# Redesigning a nanobody against a Saccharospirillum SH3 domain-containing protein

The target is an SH3 domain-containing protein from Saccharospirillum.

Target sequence: MTQCRVLSVHHSHYPNPIRFRQGEPLQLGRRDDEYPGWVWTTTPDGNQGWAPLALMRVEADGVQAQATENYTAWELTTEVGERLTLQRELNEWGWVVRASGEAGWVPLATLEKVAGL

Starting nanobody, numbered sequentially along the chain: EVQLVESGGGLVQAGDSLRLSCTASGRTSSIKTVAWFRQAPGKEREFVSVIILSSGYTDYADSVRGRFSISADSAKNTVYLQMNSLKPEDTAVYYCAVSSSELIGFVELESFYKHWGQGTQVTVSS

Modelled complex:
């Protein structure tokens, strides 16, 4: 776990972020042209969003997959200078936690790691 | 290669409107996301607005929400920024930028955009 300071604000853009549980069947669409670790994903309840291929086992047909762990695309809206704990990095996103316990994804490029603590 | 040309900037008074245009040429089929950024004198460049062409998703910086509107005309390879109720604090060089990615969470990052226009000056006097 790493302490970080917010360099630039991140705004959460999705009002209903995709989420899934380990073992859940997923239906896959297109991969992103620039960031191919992200795939357009549909969960059994019809929720859709970009999700990381690294958290899936893709079937031979390339269209169906099974989630290999729990995931939520929930994003954290941040403020410049804010201190956050970085717990996980995935596909250039960081899972960060506030002192309040509130957590979510932000782009790693919006953070600087705080050295010398 | 993609090339972008901004136009429509100028000197206006507070409360006026302007419409900026960003016209793309070259490998335009690779363009998925178009954004406007602006840089005021002595300040860092900041996100203004974005459109994702495939879905029509749009978003705006809080400072311009409700006053600015982004739209696209795919037949002309052009994206517009309609700027209404202009304020002196909107004075900046406005840049359009494009990405071949549709990842909505990155749209405010400058590094997301690989091609940038030269910019057009907007000056709003009080």

All structures and binding outcomes here are computed, and none has been measured in an experiment.

## Tyr57Ile, Gly105Thr and Leu109Thr

In the starting nanobody, our template, Tyr57 in CDR2 grazes target His13. In CDR3, Gly105 skims several target residues and Leu109 rests on target Pro107. Do these changes make the binder stickier?

Prediction: No, less sticky. No reliable bound arrangement emerges, and no single change can be blamed.

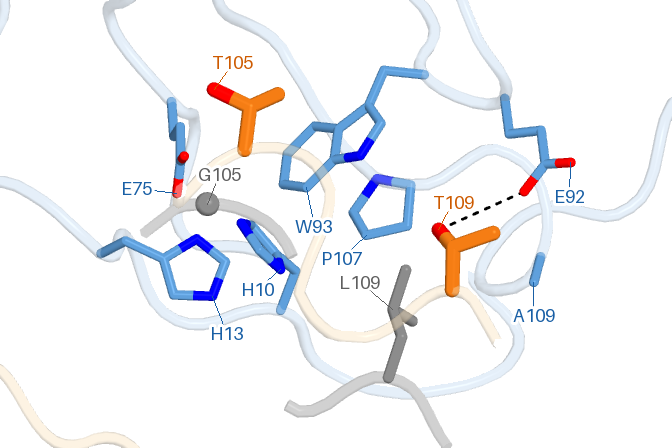
Gly105Thr and Leu109Thr near target Trp93 and Pro107, with old side chains gray, new ones orange and target residues blue. Throughout, dashed lines are the polar contacts of just the one model drawn; a bond that most other predictions lack is treated as absent in the text.

## Glu102Leu

Glu102 in CDR3 forms a salt bridge with target Arg30, makes a backbone hydrogen bond to target Asp32 and touches target Trp50. Would leucine hold on more firmly?

Prediction: No, less firmly. The binder's placement becomes uncertain, perhaps because this template depends on the salt bridge.

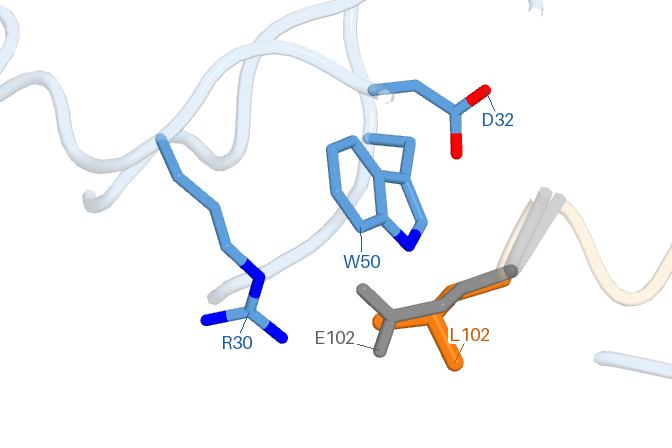
Glu102Leu beside target Arg30, Asp32 and Trp50.

## Asp59Asn

Asp59 in CDR2 hydrogen-bonds to target His13. What happens with asparagine there?

Prediction: Binding probably deteriorates. The modelled complex is unreliable. Asparagine can still hydrogen-bond, so the missing charge may matter.

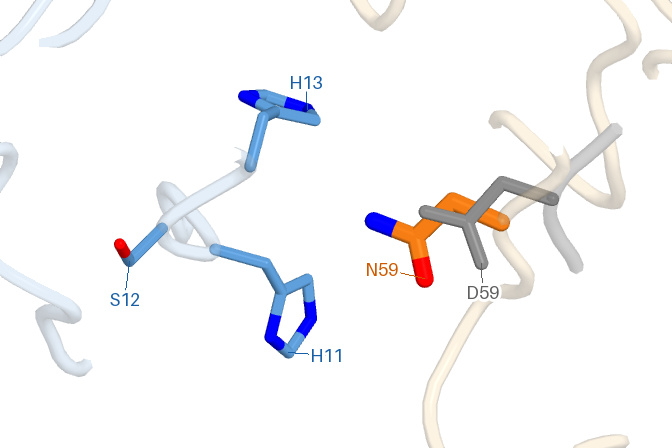
Asp59Asn near target His11 and His13.

## Ser100Ala and Phe112Tyr

In CDR3, Ser100 hydrogen-bonds to target Glu34, and Phe112 lies against target Tyr35. Does this pair improve, impair or maintain binding?

Prediction: It likely maintains binding, and the template stays. Both new residues touch the same partners, suggesting that the serine's hydrogen bond is dispensable.

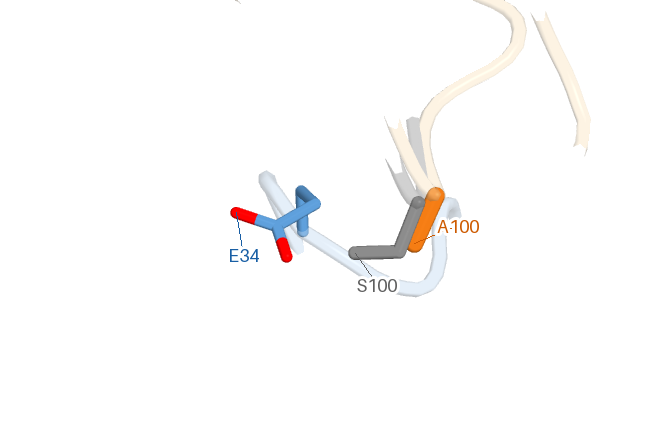
Ser100Ala beside target Glu34.

## Ser54Arg

Ser54 in CDR2 only brushes target Arg30. How does arginine affect complex formation?

Prediction: Complex formation is about the same, so the change is not kept. Arg54 lies against target Arg30, where repulsion may cancel the added contact.

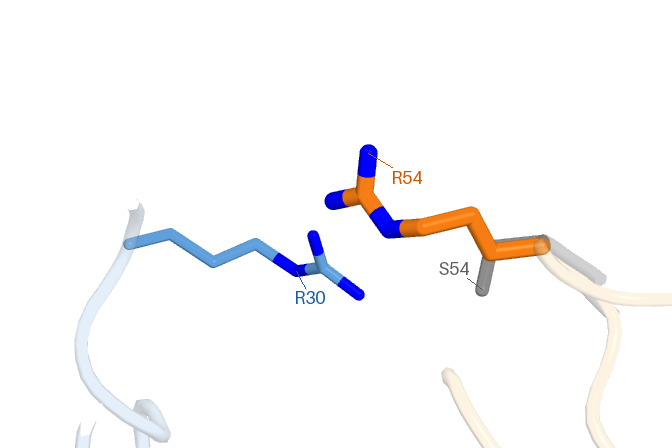
Ser54Arg beside target Arg30.

## Phe106Met

Phe106 in CDR3 sits against target Tyr35, Trp93 and Pro107. Is methionine likely to make the binder stickier?

Prediction: Yes, likely stickier, and this variant becomes the template. Met106 keeps both aromatic partners and trades target Pro107 for Glu92. Its flexible chain may fit this version of the loop more easily.

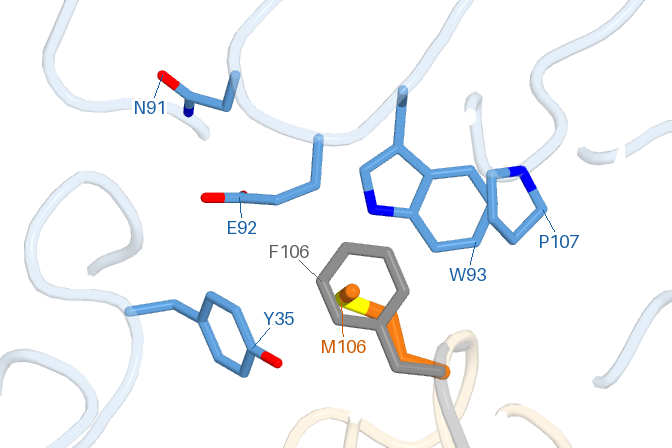
Phe106Met among target Tyr35, Glu92, Trp93 and Pro107.

## Ser100Ile, Ile104Gln and Glu108Phe

Ser100 now grazes target Asp33 and Glu34. Further along CDR3, Ile104 contacts target His13 and Tyr14, and Glu108 hydrogen-bonds to target His11 and His13. Do these changes make the binder stickier?

Prediction: No, far less sticky. No convincing complex forms in the model. Phenylalanine cannot make glutamate's hydrogen bonds and glutamine is more polar than isoleucine, but any of the changes could be responsible.

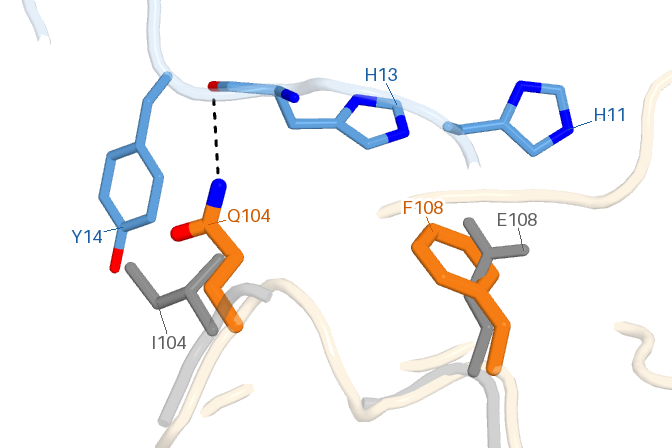
Glu108Phe and Ile104Gln near target His11, His13 and Tyr14.

## Ser54Arg and Glu102Leu

Ser54 has no lasting contact here, while Glu102 still pairs with target Arg30. Would the binder hold more firmly with both changes?

Prediction: No, much less firmly. Its position is poorly defined. Removing a negative charge and adding a positive one near target Arg30 plausibly turns attraction into repulsion.

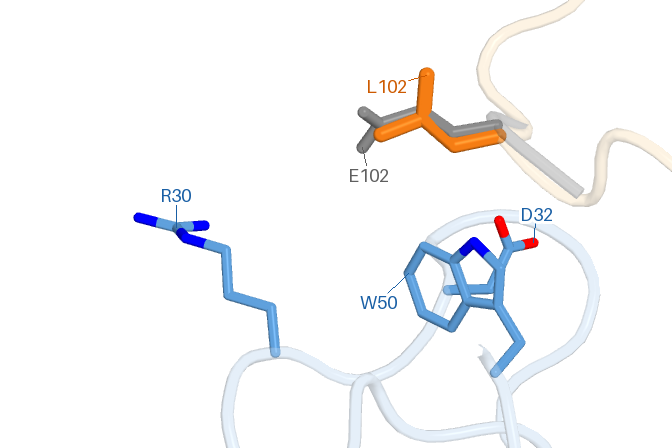
Glu102Leu near target Arg30, Asp32 and Trp50.

## Lys32Glu, Asp59Gly and Ile104Tyr

Lys32 in CDR1 forms a salt bridge with target Asp33. Asp59 brushes target His13, and Ile104 touches target His13 and Tyr14. What happens when all three change?

Prediction: Binding probably deteriorates. Glu32 and Gly59 find no steady partners, while Tyr104 touches target Tyr14. Binder Tyr57 gains a hydrogen bond to target His13, but binder Lys114 loses its salt bridge to target Glu34. Weaker pairing with this acidic stretch may explain the decline.

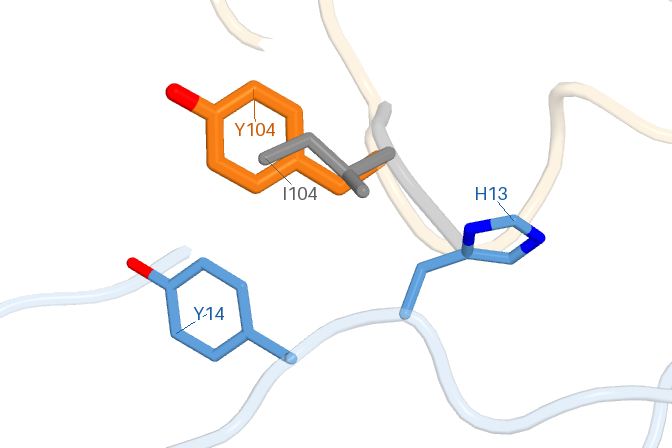
Ile104Tyr beside target His13 and Tyr14.

## Met106Phe and Glu108Asp

Met106 contacts target Tyr35, Glu92 and Trp93, and Glu108 bonds to target His11 and His13. Does this pair improve, impair or maintain binding?

Prediction: It likely impairs binding. The geometry is uncertain, but the variant undoes an earlier gain, and the shorter aspartate may struggle to reach the histidines.

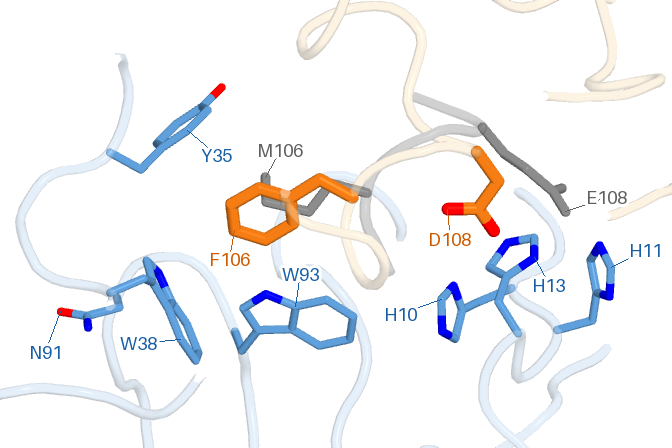
Met106Phe and Glu108Asp near target His11, His13, Tyr35 and Trp93.

## Glu102Ser

Glu102 holds target Arg30 through its charge and target Asp32 through a backbone hydrogen bond. How does serine affect complex formation?

Prediction: Complex formation is disfavoured. Ser102 hydrogen-bonds to target Arg30, with backbone bonds to target Asp32 and Trp50. However, binder Lys32 now sits near that arginine, and binder Ile104 leaves target His13. The glutamate may have been buffering the positive charges.

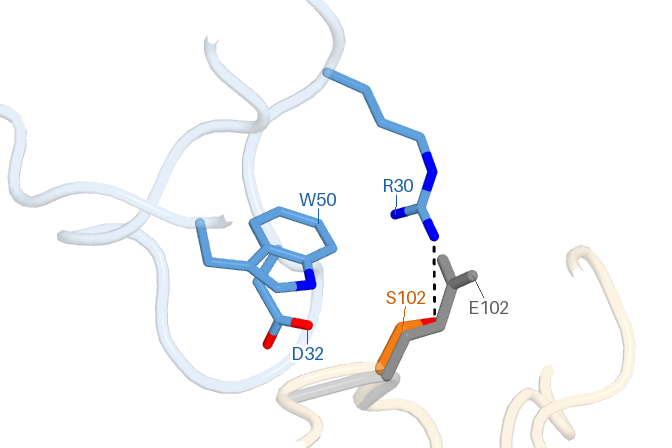
Glu102Ser beside target Arg30, Asp32 and Trp50.

## Ile104Tyr, Gly105Gln and Glu108Gly

Ile104 touches target His13 and Tyr14, Gly105 only skims the surface, and Glu108 bonds to target His11 and His13. Are these changes likely to make the binder stickier?

Prediction: Yes, likely far stickier, and this becomes the template. Tyr104 spreads across target Tyr14, Pro15, Trp40 and Trp50, Gln105 reaches target Tyr14 and Trp93, and Gly108 keeps little contact.

Binder Phe47, in the framework, now meets target His13. Binder Tyr57 bonds to that histidine's backbone and touches target Pro15, while binder Leu109 loses target Ala109. Broader packing against the target's rings probably outweighs the lost hydrogen bonds, though the credit belongs to the changes together.

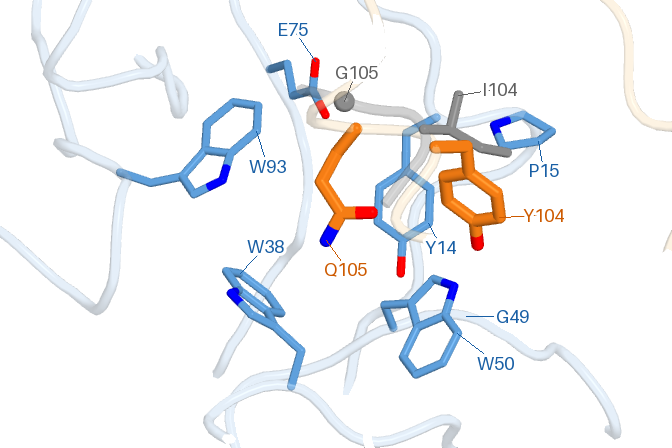
Ile104Tyr and Gly105Gln among target Tyr14, Pro15, Trp50 and Trp93.

## Glu102Leu and Met106Phe

Glu102 retains its salt bridge to target Arg30, and Met106 touches target Tyr35, Glu92 and Trp93. Would this pair give a firmer hold?

Prediction: Yes, firmer, and both changes enter the template. Leu102 lies against target Arg30 and Trp50, preserving backbone bonds to target Asp32 and Trp50. Phe106 nestles among target Tyr35, Trp38 and Trp93.

Both residues fared worse than their alternatives earlier. The remodelled loop may now favour a continuous hydrophobic surface, although neither change is tested alone here.

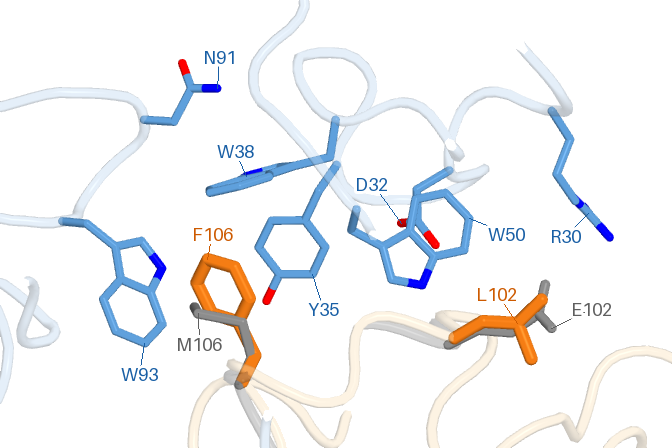
Met106Phe and Glu102Leu among target Arg30, Tyr35, Trp38, Trp50 and Trp93.

## Tyr104Leu, Gln105Gly and Gly108Glu

Tyr104 covers target Tyr14, Pro15, Trp40 and Trp50, Gln105 meets target Tyr14 and Trp93, and Gly108 grazes target His13. What happens when they are replaced?

Prediction: Binding probably deteriorates sharply. Glu108 regains its histidine bonds, but Leu104 reaches only target His13 and Tyr14, and Gly105 hardly engages. Binder Phe47 loses target His13, and binder Tyr57 loses target Pro15. The packing appears to be worth more than the recovered bonds.

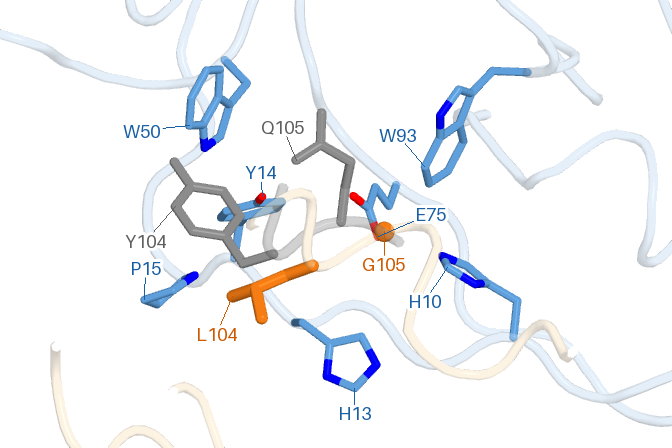
Tyr104Leu and Gln105Gly near target Tyr14, Pro15, Trp50 and Trp93.

## Ser100Arg and Phe112Lys

Ser100 rests against target Glu34, and Phe112 against target Tyr35. How do two positive side chains affect complex formation?

Prediction: Complex formation is strongly disfavoured. Arg100 gains a salt bridge to target Glu34 and a bond to the backbone of target Asp33, yet Lys112 scarcely reaches target Tyr35. Lost aromatic packing or extra bulk at binder position 100 could be responsible; the contacts do not settle it.

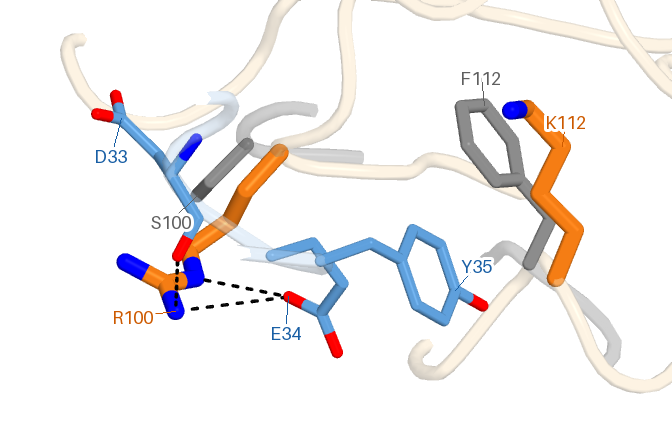
Ser100Arg and Phe112Lys beside target Asp33, Glu34 and Tyr35.

## Leu103Gly, Gln105Asn and Gly108Leu

Leu103 in CDR3 sits among target Asp32, Tyr35, Trp38 and Trp50. Gln105 contacts target Tyr14 and Trp93, and Gly108 brushes target His13. Do these changes make the binder stickier?

Prediction: No, far less sticky. The binder cannot be placed reliably. Removing the Leu103 side chain may empty an aromatic pocket, though the other changes could contribute.

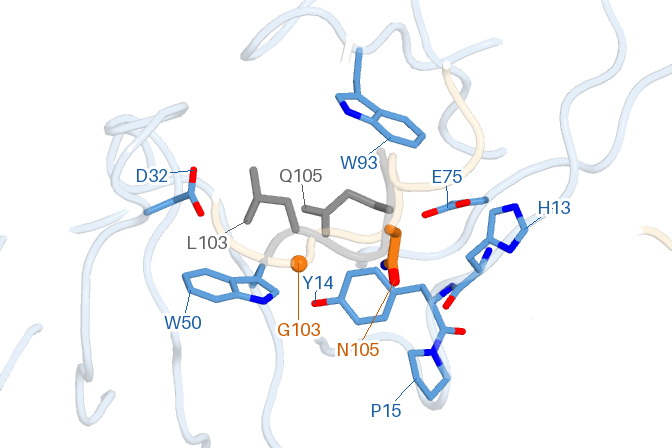
Gln105Asn and Leu103Gly, laid onto the template's pose, near target Tyr14, Asp32, Trp50 and Trp93.

## Leu109Phe and Ser111Leu

In CDR3, Leu109 leans on target Pro107, and Ser111 grazes target Tyr35. Does enlarging both improve, impair or maintain binding?

Prediction: It likely impairs binding severely. Crowding is a possible cause, but there is no trustworthy structure to confirm it.

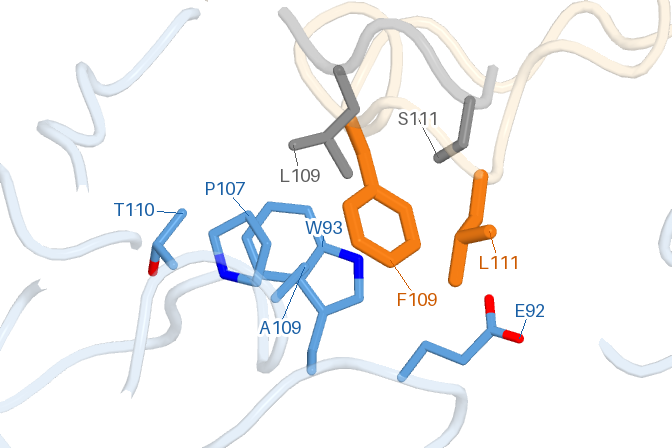
Leu109Phe and Ser111Leu near target Trp93, Pro107 and Ala109.

## What this target wants from a binder

The best design carries Glu102Leu, Ile104Tyr, Gly105Gln and Glu108Gly, with Phe106 restored, and is predicted to bind far better than the start.

Final sequence: EVQLVESGGGLVQAGDSLRLSCTASGRTSSIKTVAWFRQAPGKEREFVSVIILSSGYTDYADSVRGRFSISADSAKNTVYLQMNSLKPEDTAVYYCAVSSSLLYQFVGLESFYKHWGQGTQVTVSS

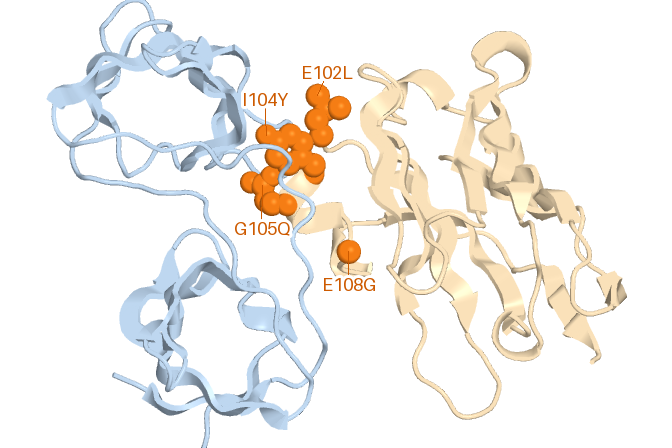
The final complex, with the target pale blue, the binder pale orange and side chains that differ from the start as orange spheres.

The predictions favour a CDR3 that covers the target's aromatic surface: leucines at 102 and 103, aromatic rings at 104 and 106, and glutamine at 105 together with glycine at 108. Around this core, binder Leu109 and Phe112 meet target Pro107 and Tyr35, while binder Phe47, Tyr57 and Asp59 gather at target His13. Binder Lys32 and Ser101 supply charged and polar partners for target Asp33 and Asp32, and a small residue suits binder position 100.

The predictions disfavour variants that reverse the charge of Lys32, neutralize Asp59, strip packing from binder positions 103 to 105 or 112, or add bulk at 100, 109 and 111, though most of that evidence comes from combined changes. At binder position 102, they favour keeping glutamate opposite target Arg30 until the neighbouring loop packs broadly.